A tyrosine on a β-strand marks one side of the binding site on this target, a YCII-related domain-containing protein from Actinomycetes. From there the site runs across a neighbouring stretch of strand and a loop to a helix. The binder is a nanobody, numbered sequentially along its chain. Every structure and every change in binding described here is computed, and none has been measured.

Target sequence: MEPALQETFLMERYWPGAGRADVATAEEHLCRAAGELSRDGIPIRIVSSTWVPADEVVLTLFEAGEEDDVLEVSRRGGYPFDRMQRVEVVTEASRRWRGYDEHVRYQAR

Starting nanobody: QVQLVESGGALVQPGGSLRLSCAASGFTLRDYGMRWYRQAPGKEREWVAGMSFRAATLSYEDSVKGRFTISRDDARNTVYLQMNSLKPEDTAVYYCNVYIGRAYWGQGTQVTVSS

A model of the two together, with the target as the first chain:
């Protein structure tokens, strides 16, 4: 039996007219649904959610075994969305090493 | 290029039915969420119904629940809005909408419910 591979998925929800409270409530439902699947032994978690008010979009990054697991979270959470794509993280913005941040700022002036 | 073309709007009596169509081109319909909006004279455009990615969920504004049904035909790349038990307050121009990095809208189709 081969080990399961985890993939990364980006979920996009276009939500015109949503306010902060709407987004917060919907994300709470999404997190609860993901937690339910995880407790049932299905490997899935929400990595991050980003609300971009100017574009009226919410972007949610998932780690999951397959696309269908993310669709199930959407269904259980009552969280409609517009697009999902498998993605790969190219650069770790939070990576630390000695001197990097200082050199970058100095050179970027 | 992304295009949305609505059709099927008409004049109908209260209690009547209509089926609106939104023909999509320039993208594959099943890979995006789709929405219907309407705008009555002197009012702001309001959301009516939505179909999420791969039709995972369907949603409706409270005043149309049980009367309107959103559906799609992937082979024809078309979304539909079946409107039953129409009321005068349903009179509006109806628009379909898709988000692909930005919002795209059709030209609209006029629905008039009048005795």
């Amino acid at each position: 039996m081969e080990p399961a591979l985890q993939e990364t998925f980006l979920m996009e929800r276009y939500w015109p007219g949503a306010g902060r409270a709407d987004v917060a409530t919907a994300e709470e439902h999404l997190c609860r649904a993901a937690g339910e699947l995880s407790r049932d032994g299905i490997p899935i978690r929400i990595v991050s959610s980003t609300w971009v008010p100017a574009d009226e979009v919410v972007l949610t990054l998932f780690e999951a075994g397959e696309e269908d697991d993310v669709l199930e979270v959407s269904r259980r959470g009552g969280y409609p969305f517009d697009r999902m794509q498998r993605v790969e993280v190219v650069t770790e913005a939070s990576r630390r090493w000695r001197g990097y941040d200082e050199h970058v700022r100095y050179q970027a002036r | 290029q992304v295009q949305l073309v609505e059709s099927g709007g008409a004049l109908v009596q209260p209690g009547g039915s209509l089926r609106l169509s939104c023909a999509a081109s320039g993208f594959t319909l099943r890979d995006y969420g789709m929405r219907w909006y309407r705008q009555a004279p002197g009012k702001e455009r309001e959301w009516v119904a939505g179909m999420s990615f791969r039709a995972a969920t369907l949603s409706y504004e409270d005043s149309v629940k049980g009367r309107f049904t959103i559906s799609r035909d992937d082979a024809r790349n078309t979304v539909y809005l079946q409107m039953n038990s129409l009321k005068p307050e349903d009179t509006a121009v109806y628009y379909c909408n898709v988000y692909i990095g930005r919002a795209y809208w059709g030209q609209g189709t006029q629905v008039t419910v009048s005795s």

In the starting model, the binder's G33 and F53 make backbone hydrogen bonds with the target's D82 and F81. Binder R35 and R54 form salt bridges with target D82 and E67, while binder Y99 and A103 rest against the tyrosine, target Y14. This design is the running best until a trial beats it.

The short version for Y32R with N97R: likely much worse binding. Binder Y32, in CDR1, lies against target R83, and N97, in CDR3, only grazes target Y14. The variant cannot be placed reliably, so its contacts are unknown. An arginine next to R83 could be repelled, though the bulk added at 97 may matter as much.

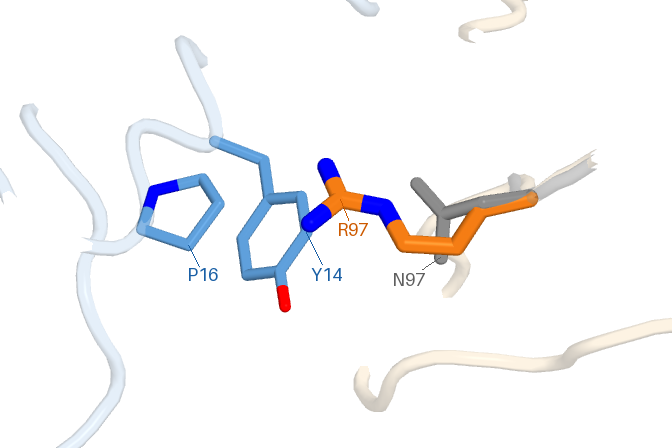
N97R near target Y14 and P16, overlaid on the earlier pose, with the old side chain gray, the new one orange and target residues blue. Each close-up shows one of several predicted models, with close polar atoms joined by dashes; the text counts only contacts that most of the models share.

Following R35F and N97G, the complex shows about the same predicted binding. Phenylalanine at binder position 35, in CDR1, still touches target Y14 but gives up the hydrogen bond to its backbone and the salt bridge to D82. G97 has no steady contact, and binder T57 picks up target P80. The salt bridge therefore seems dispensable in this combination.

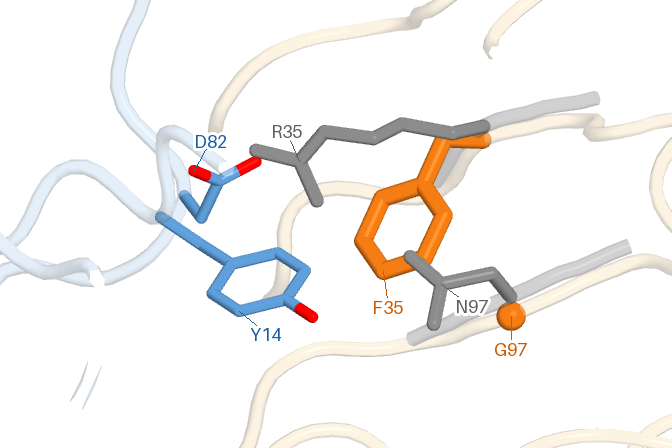
R35F and N97G beside target Y14 and D82.

Next come G33D and R35K, which are predicted to hurt binding badly. No dependable pose emerges. Lysine keeps the charge at 35, and even losing that charge can be tolerated, so suspicion falls on G33D. It puts an acidic side chain where the binder's backbone meets target D82, itself an acid.

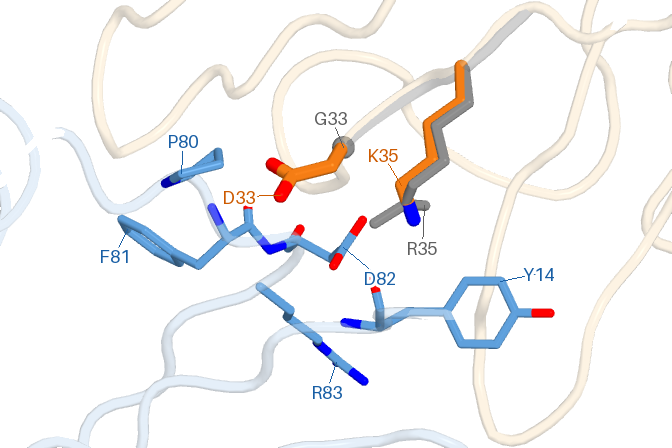
R35K and G33D overlaid on the earlier pose, near target Y14, D82 and R83.

The D31I, M34T variant is a weaker predicted binder than the running best. Binder D31 only brushes target D82 and R83, M34 has no steady contact, and the variant's placement is uncertain. These contacts do not explain the loss. Position 34 usually points into a nanobody's core, so threonine might unsettle CDR1.

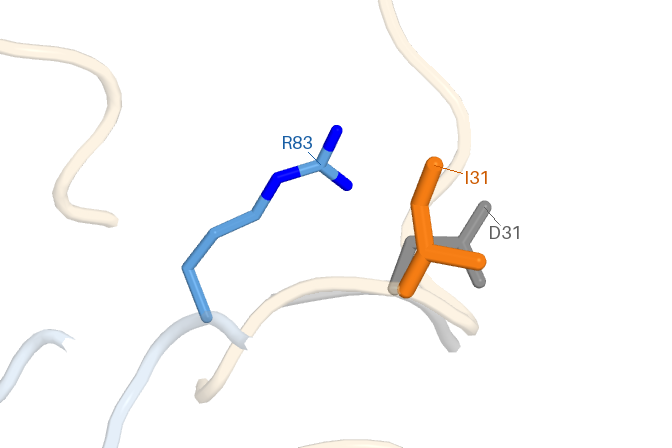
D31I beside target R83.

For F53W with Y99E, the short version is likely far weaker binding. Binder F53, in CDR2, sits among target E67, L71 and F81 through M84, while Y99, in CDR3, leans on target Y14 and V57. The model settles on no trustworthy arrangement for the variant. Tryptophan may crowd the first patch, and glutamate offers charge where the second had a ring.

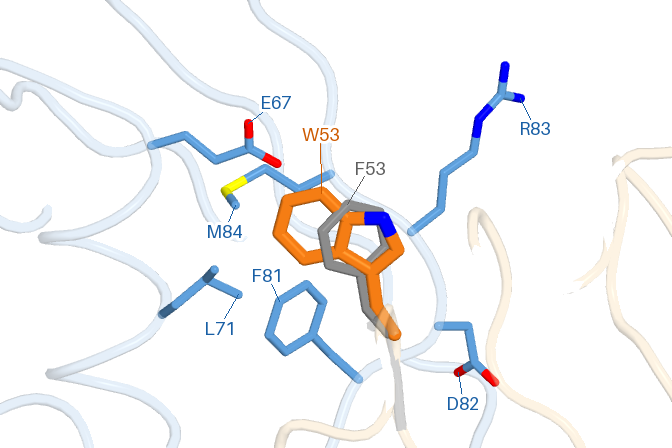
F53W overlaid on the earlier pose, among target E67, L71, F81 and M84.

Following Y32G and G33L, predicted binding is severely impaired. The pair removes the ring that rests on target R83 and adds a side chain at the backbone link to D82, leaving the pose unresolved. Glycine may be what lets the two chains approach so closely, but the lost ring could also be responsible.

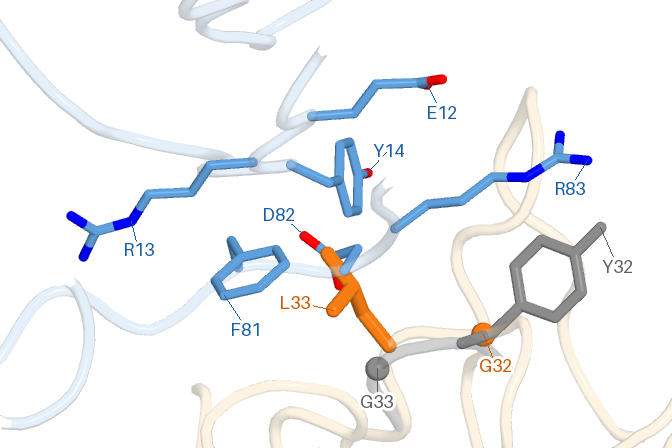
G33L and Y32G overlaid on the earlier pose, near target Y14, D82 and R83.

Consider R35I with Y99L, which is expected to hurt binding greatly. Both original binder residues touch target Y14, and the variant has no reliable pose. Branched aliphatic side chains may fit that tyrosine less well than a flat ring or guanidinium group does, although neither edit is tested alone.

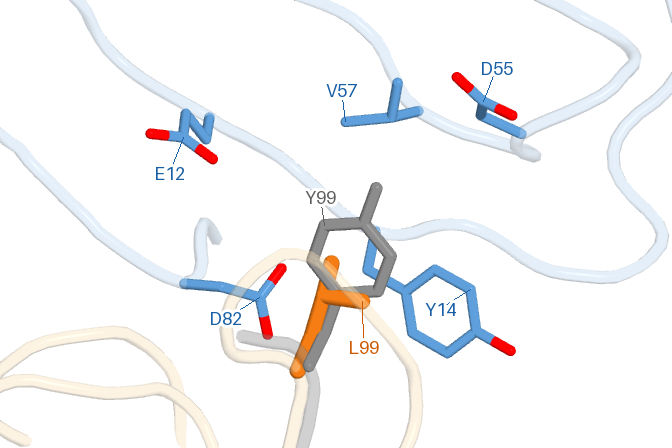
Y99L overlaid on the earlier pose, near target E12, Y14 and V57.

The F53V, A103P variant is predicted to bind more strongly than the running best. Valine keeps the backbone hydrogen bond to target F81 and still touches F81, R83 and M84, but no longer reaches E67, L71 or D82. Binder R54 and A56 now meet L71, and binder D31 gains a backbone hydrogen bond to M84. In CDR3, proline touches target Y14 as alanine did, while binder R35 stops resting on that residue.

A smaller residue at 53 may let the loops settle closer, and proline may stiffen CDR3. The credit cannot be divided, and both edits are carried forward in the new running best.

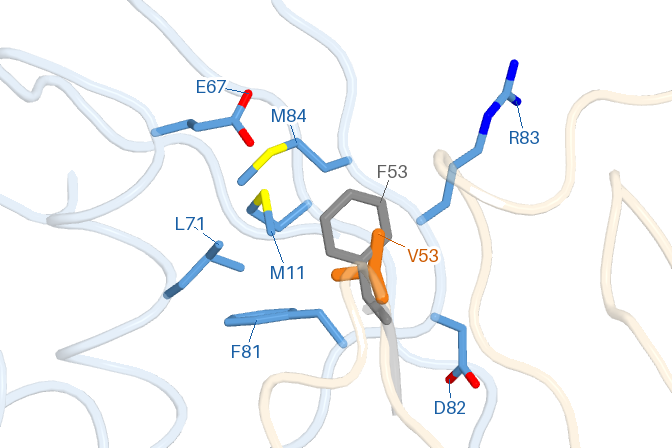
F53V among target L71, F81, R83 and M84.

The short version for T28A with A55G: likely no real change in binding. Neither binder position, in CDR1 and CDR2 respectively, makes steady contact before or after, so trimming them presumably takes little from the interface. The edits are not kept.

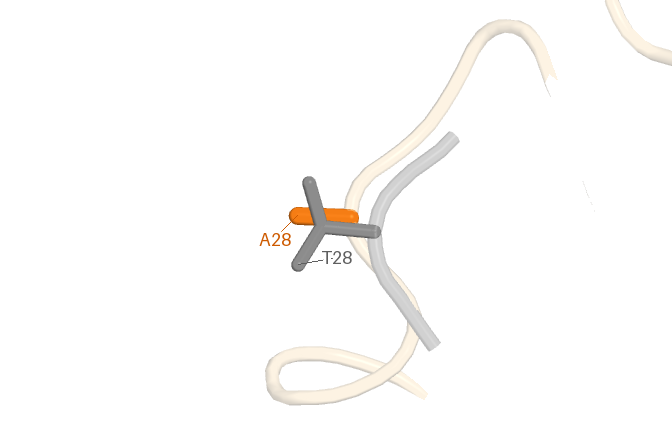
T28A, with no target residue close enough to be drawn.

With Y32H and A56E in place, the complex shows impaired predicted binding. In the running best, binder Y32 both rests on target R83 and hydrogen-bonds to it, and histidine keeps only the resting contact. E56, in CDR2, still touches target L71 and reaches R75, which binder T57 lets go. New contacts from binder V53 to target D82 and binder Y99 to target E12 do not compensate. The missing hydrogen bond is a plausible cost.

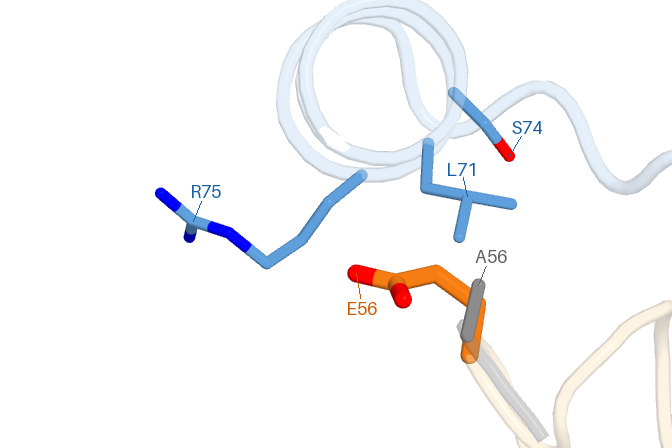
A56E beside target L71, S74 and R75.

Now take R54S with P103T, a pair predicted to hurt binding severely. Serine cannot reproduce binder R54's salt bridge to target E67 and has less length to lay along L71. Threonine replaces the proline beside target Y14. Either change could matter, and the variant's pose is too uncertain to tell.

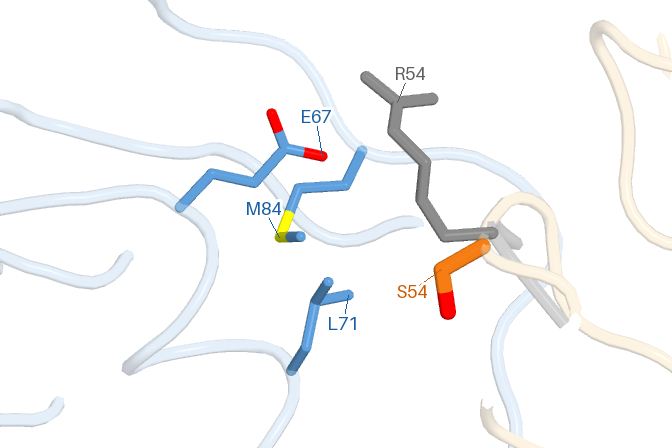
R54S near target E67, L71 and M84.

The Y32L, S52T variant is computed to be a weaker binder than the running best. Leucine touches target R83 without hydrogen-bonding to it. Threonine, in CDR2, extends serine's contact with target P80 to F81, and binder Y99 gains target E12, but binder A56 and T57 lose the helix residues L71 and R75. As with histidine, the lost bond from position 32 may count.

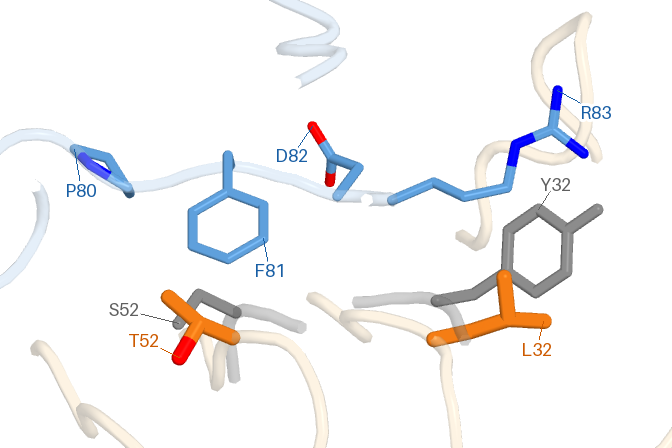
Y32L and S52T beside target P80, F81, D82 and R83.

In short, R35H with A56E likely leaves binding about where it is. Histidine hydrogen-bonds to target D82 in place of arginine's salt bridge and loses the bond to the backbone of Y14. E56 forms a salt bridge with target R75, while binder D31 loses its backbone bond to target M84. Gains and losses may cancel, and neither edit is kept. Since A56E can be tolerated, Y32H looks the likelier cause of that earlier pair's decline.

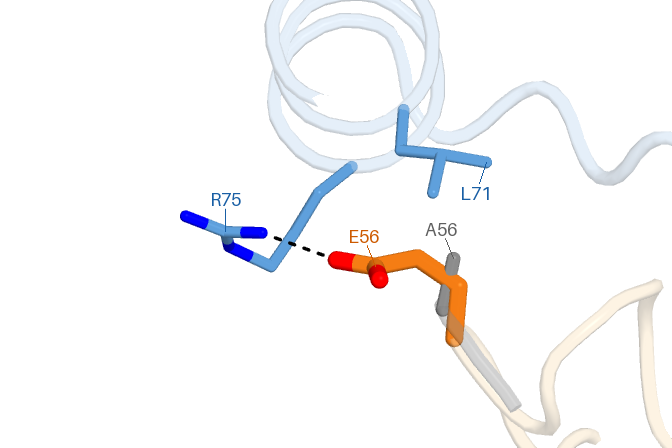
A56E beside target L71 and R75.

Following V53I and Y99G, the complex shows greatly impaired predicted binding. Isoleucine keeps the backbone bond to target F81 but otherwise touches only R83 and M84, and glycine scarcely reaches target Y14. The binder loses its hydrogen bonds from D31 to M84 and Y32 to R83, along with R54's contact with L71. New bonds from binder Y37 to target P16 and binder G101 to target Y14 suggest a shifted fit. Removing the ring at 99 is the more drastic change, though isoleucine may contribute.

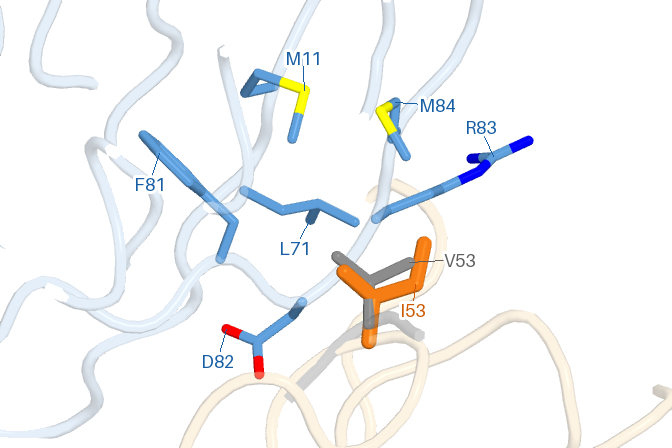
V53I among target F81, R83 and M84.

Next, R30H with G33D is predicted to do great harm to binding. Binder R30, in CDR1, makes only glancing contact with target E67, and the variant cannot be positioned with confidence. G33D has now accompanied a large loss with different partners, strengthening the inference that an aspartate does not suit the approach to target D82.

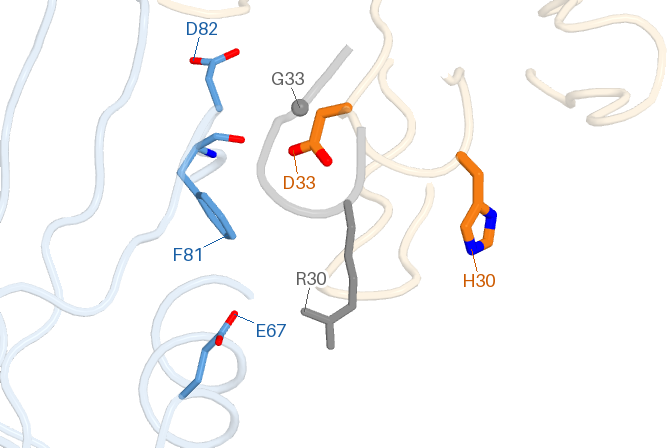
G33D and R30H near target E67, F81 and D82.

The Y32E, A56P variant is a far weaker predicted binder than the running best. Glutamate might be expected to pair with target R83, but it gives up the ring and brings negative charge near D82. Proline, replacing the alanine against target L71, could distort CDR2. With no reliable pose, both remain conjectures.

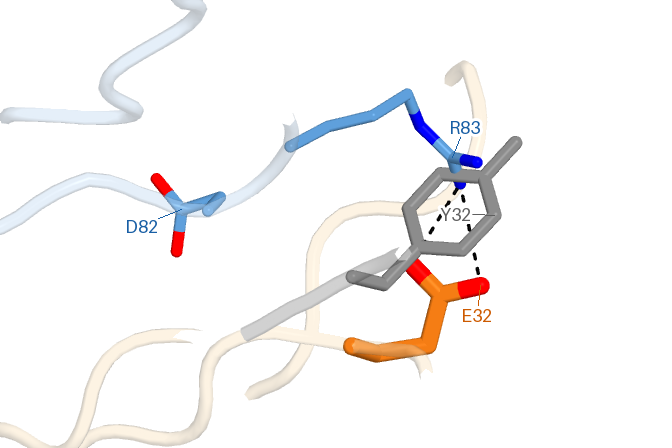
Y32E beside target D82 and R83.

The short version for V53T with N97P: likely much worse binding. Threonine has valine's shape but puts a hydroxyl beside the nonpolar target F81 and M84. Binder N97 has no steady target contact, yet proline could disrupt the strand leading into CDR3. The model gives no clear pose to separate these explanations.

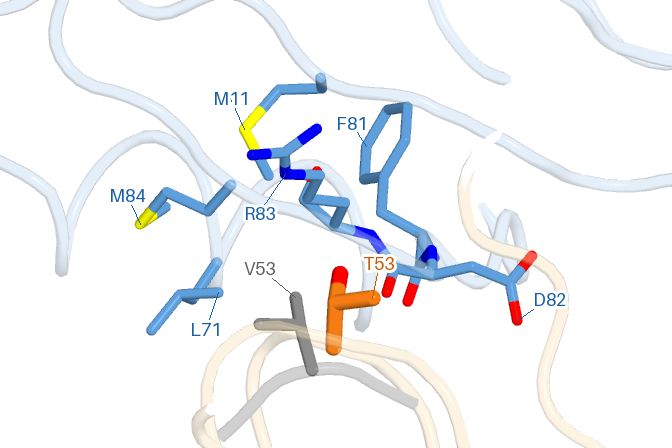
V53T overlaid on the earlier pose, among target F81, R83 and M84.

Following T57I and Y99F, the complex shows greatly improved predicted binding. Threonine at binder position 57, in CDR2, touches only target R75, whereas isoleucine also reaches the loop residues G78, Y79 and P80. F99 keeps the ring contact with target Y14, so the hydroxyl appears unnecessary. The wider nonpolar contact at 57 is the most visible explanation, though neither edit is isolated. Both are carried forward in the new running best.

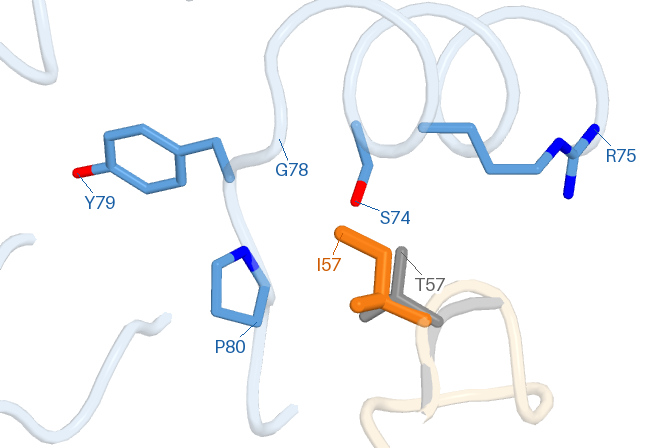
T57I against target R75, G78, Y79 and P80.

Then there is V53Y with I57Y, predicted to hurt binding badly. Y53 keeps the backbone bond to target F81, reaches L71 and hydrogen-bonds to E67, but binder R54 loses its salt bridge to E67 and binder D31 its bond to M84. Y57 touches target G78 and P80 while losing R75 and Y79. Binder S52 shifts from target P80 to F81, and binder R35 regains target Y14. The larger rings seem to make their contacts at the expense of the surrounding fit.

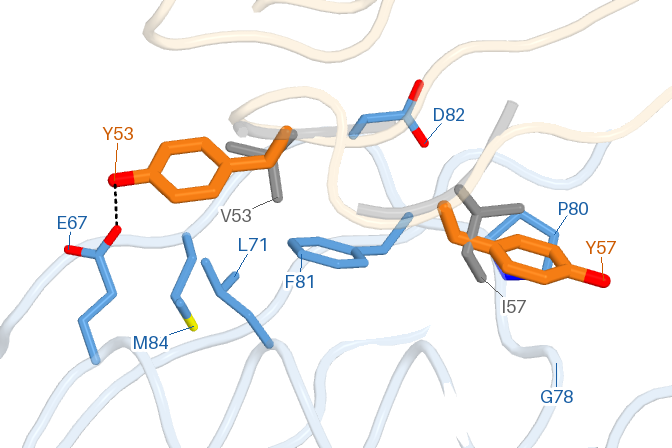
V53Y and I57Y near target E67, L71, P80 and F81.

The best design overall carries F53V, T57I, Y99F and A103P. It is predicted to bind far better than the start, and its interface is modelled with confidence.

Final nanobody: QVQLVESGGALVQPGGSLRLSCAASGFTLRDYGMRWYRQAPGKEREWVAGMSVRAAILSYEDSVKGRFTISRDDARNTVYLQMNSLKPEDTAVYYCNVFIGRPYWGQGTQVTVSS

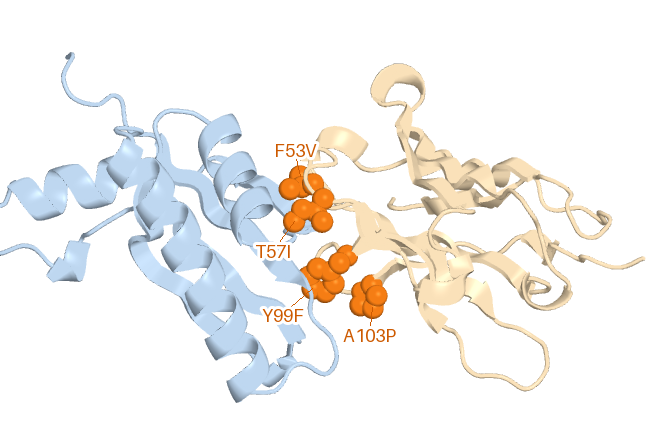
The final complex, with the target pale blue, the binder pale orange and the side chains that differ from the start as orange spheres.

The predictions favor a binder that follows the target's backbone from F81 to M84, with hydrogen bonds from binder positions 53, 33 and 31. They favor glycine at 33, tyrosine at 32 against target R83, and a compact nonpolar valine at 53. Isoleucine at 57 covers the target from R75 to P80, and an aromatic ring at 99, alongside proline at 103, meets target Y14. Binder R54 and R30 both pair with target E67 in the final model. Position 35 looks more forgiving, with arginine, histidine and phenylalanine each tolerated in some combination, and 28 and 55 accept smaller residues.

The predictions argue against adding a side chain at 33, replacing the tyrosine at 32, removing the ring at 99 or the arginine at 54, and crowding 53 and 57 with large aromatics. Because every trial changes a pair of residues, these preferences are inferences, firmest at 32, 33 and 99, where the pattern recurs with different partners.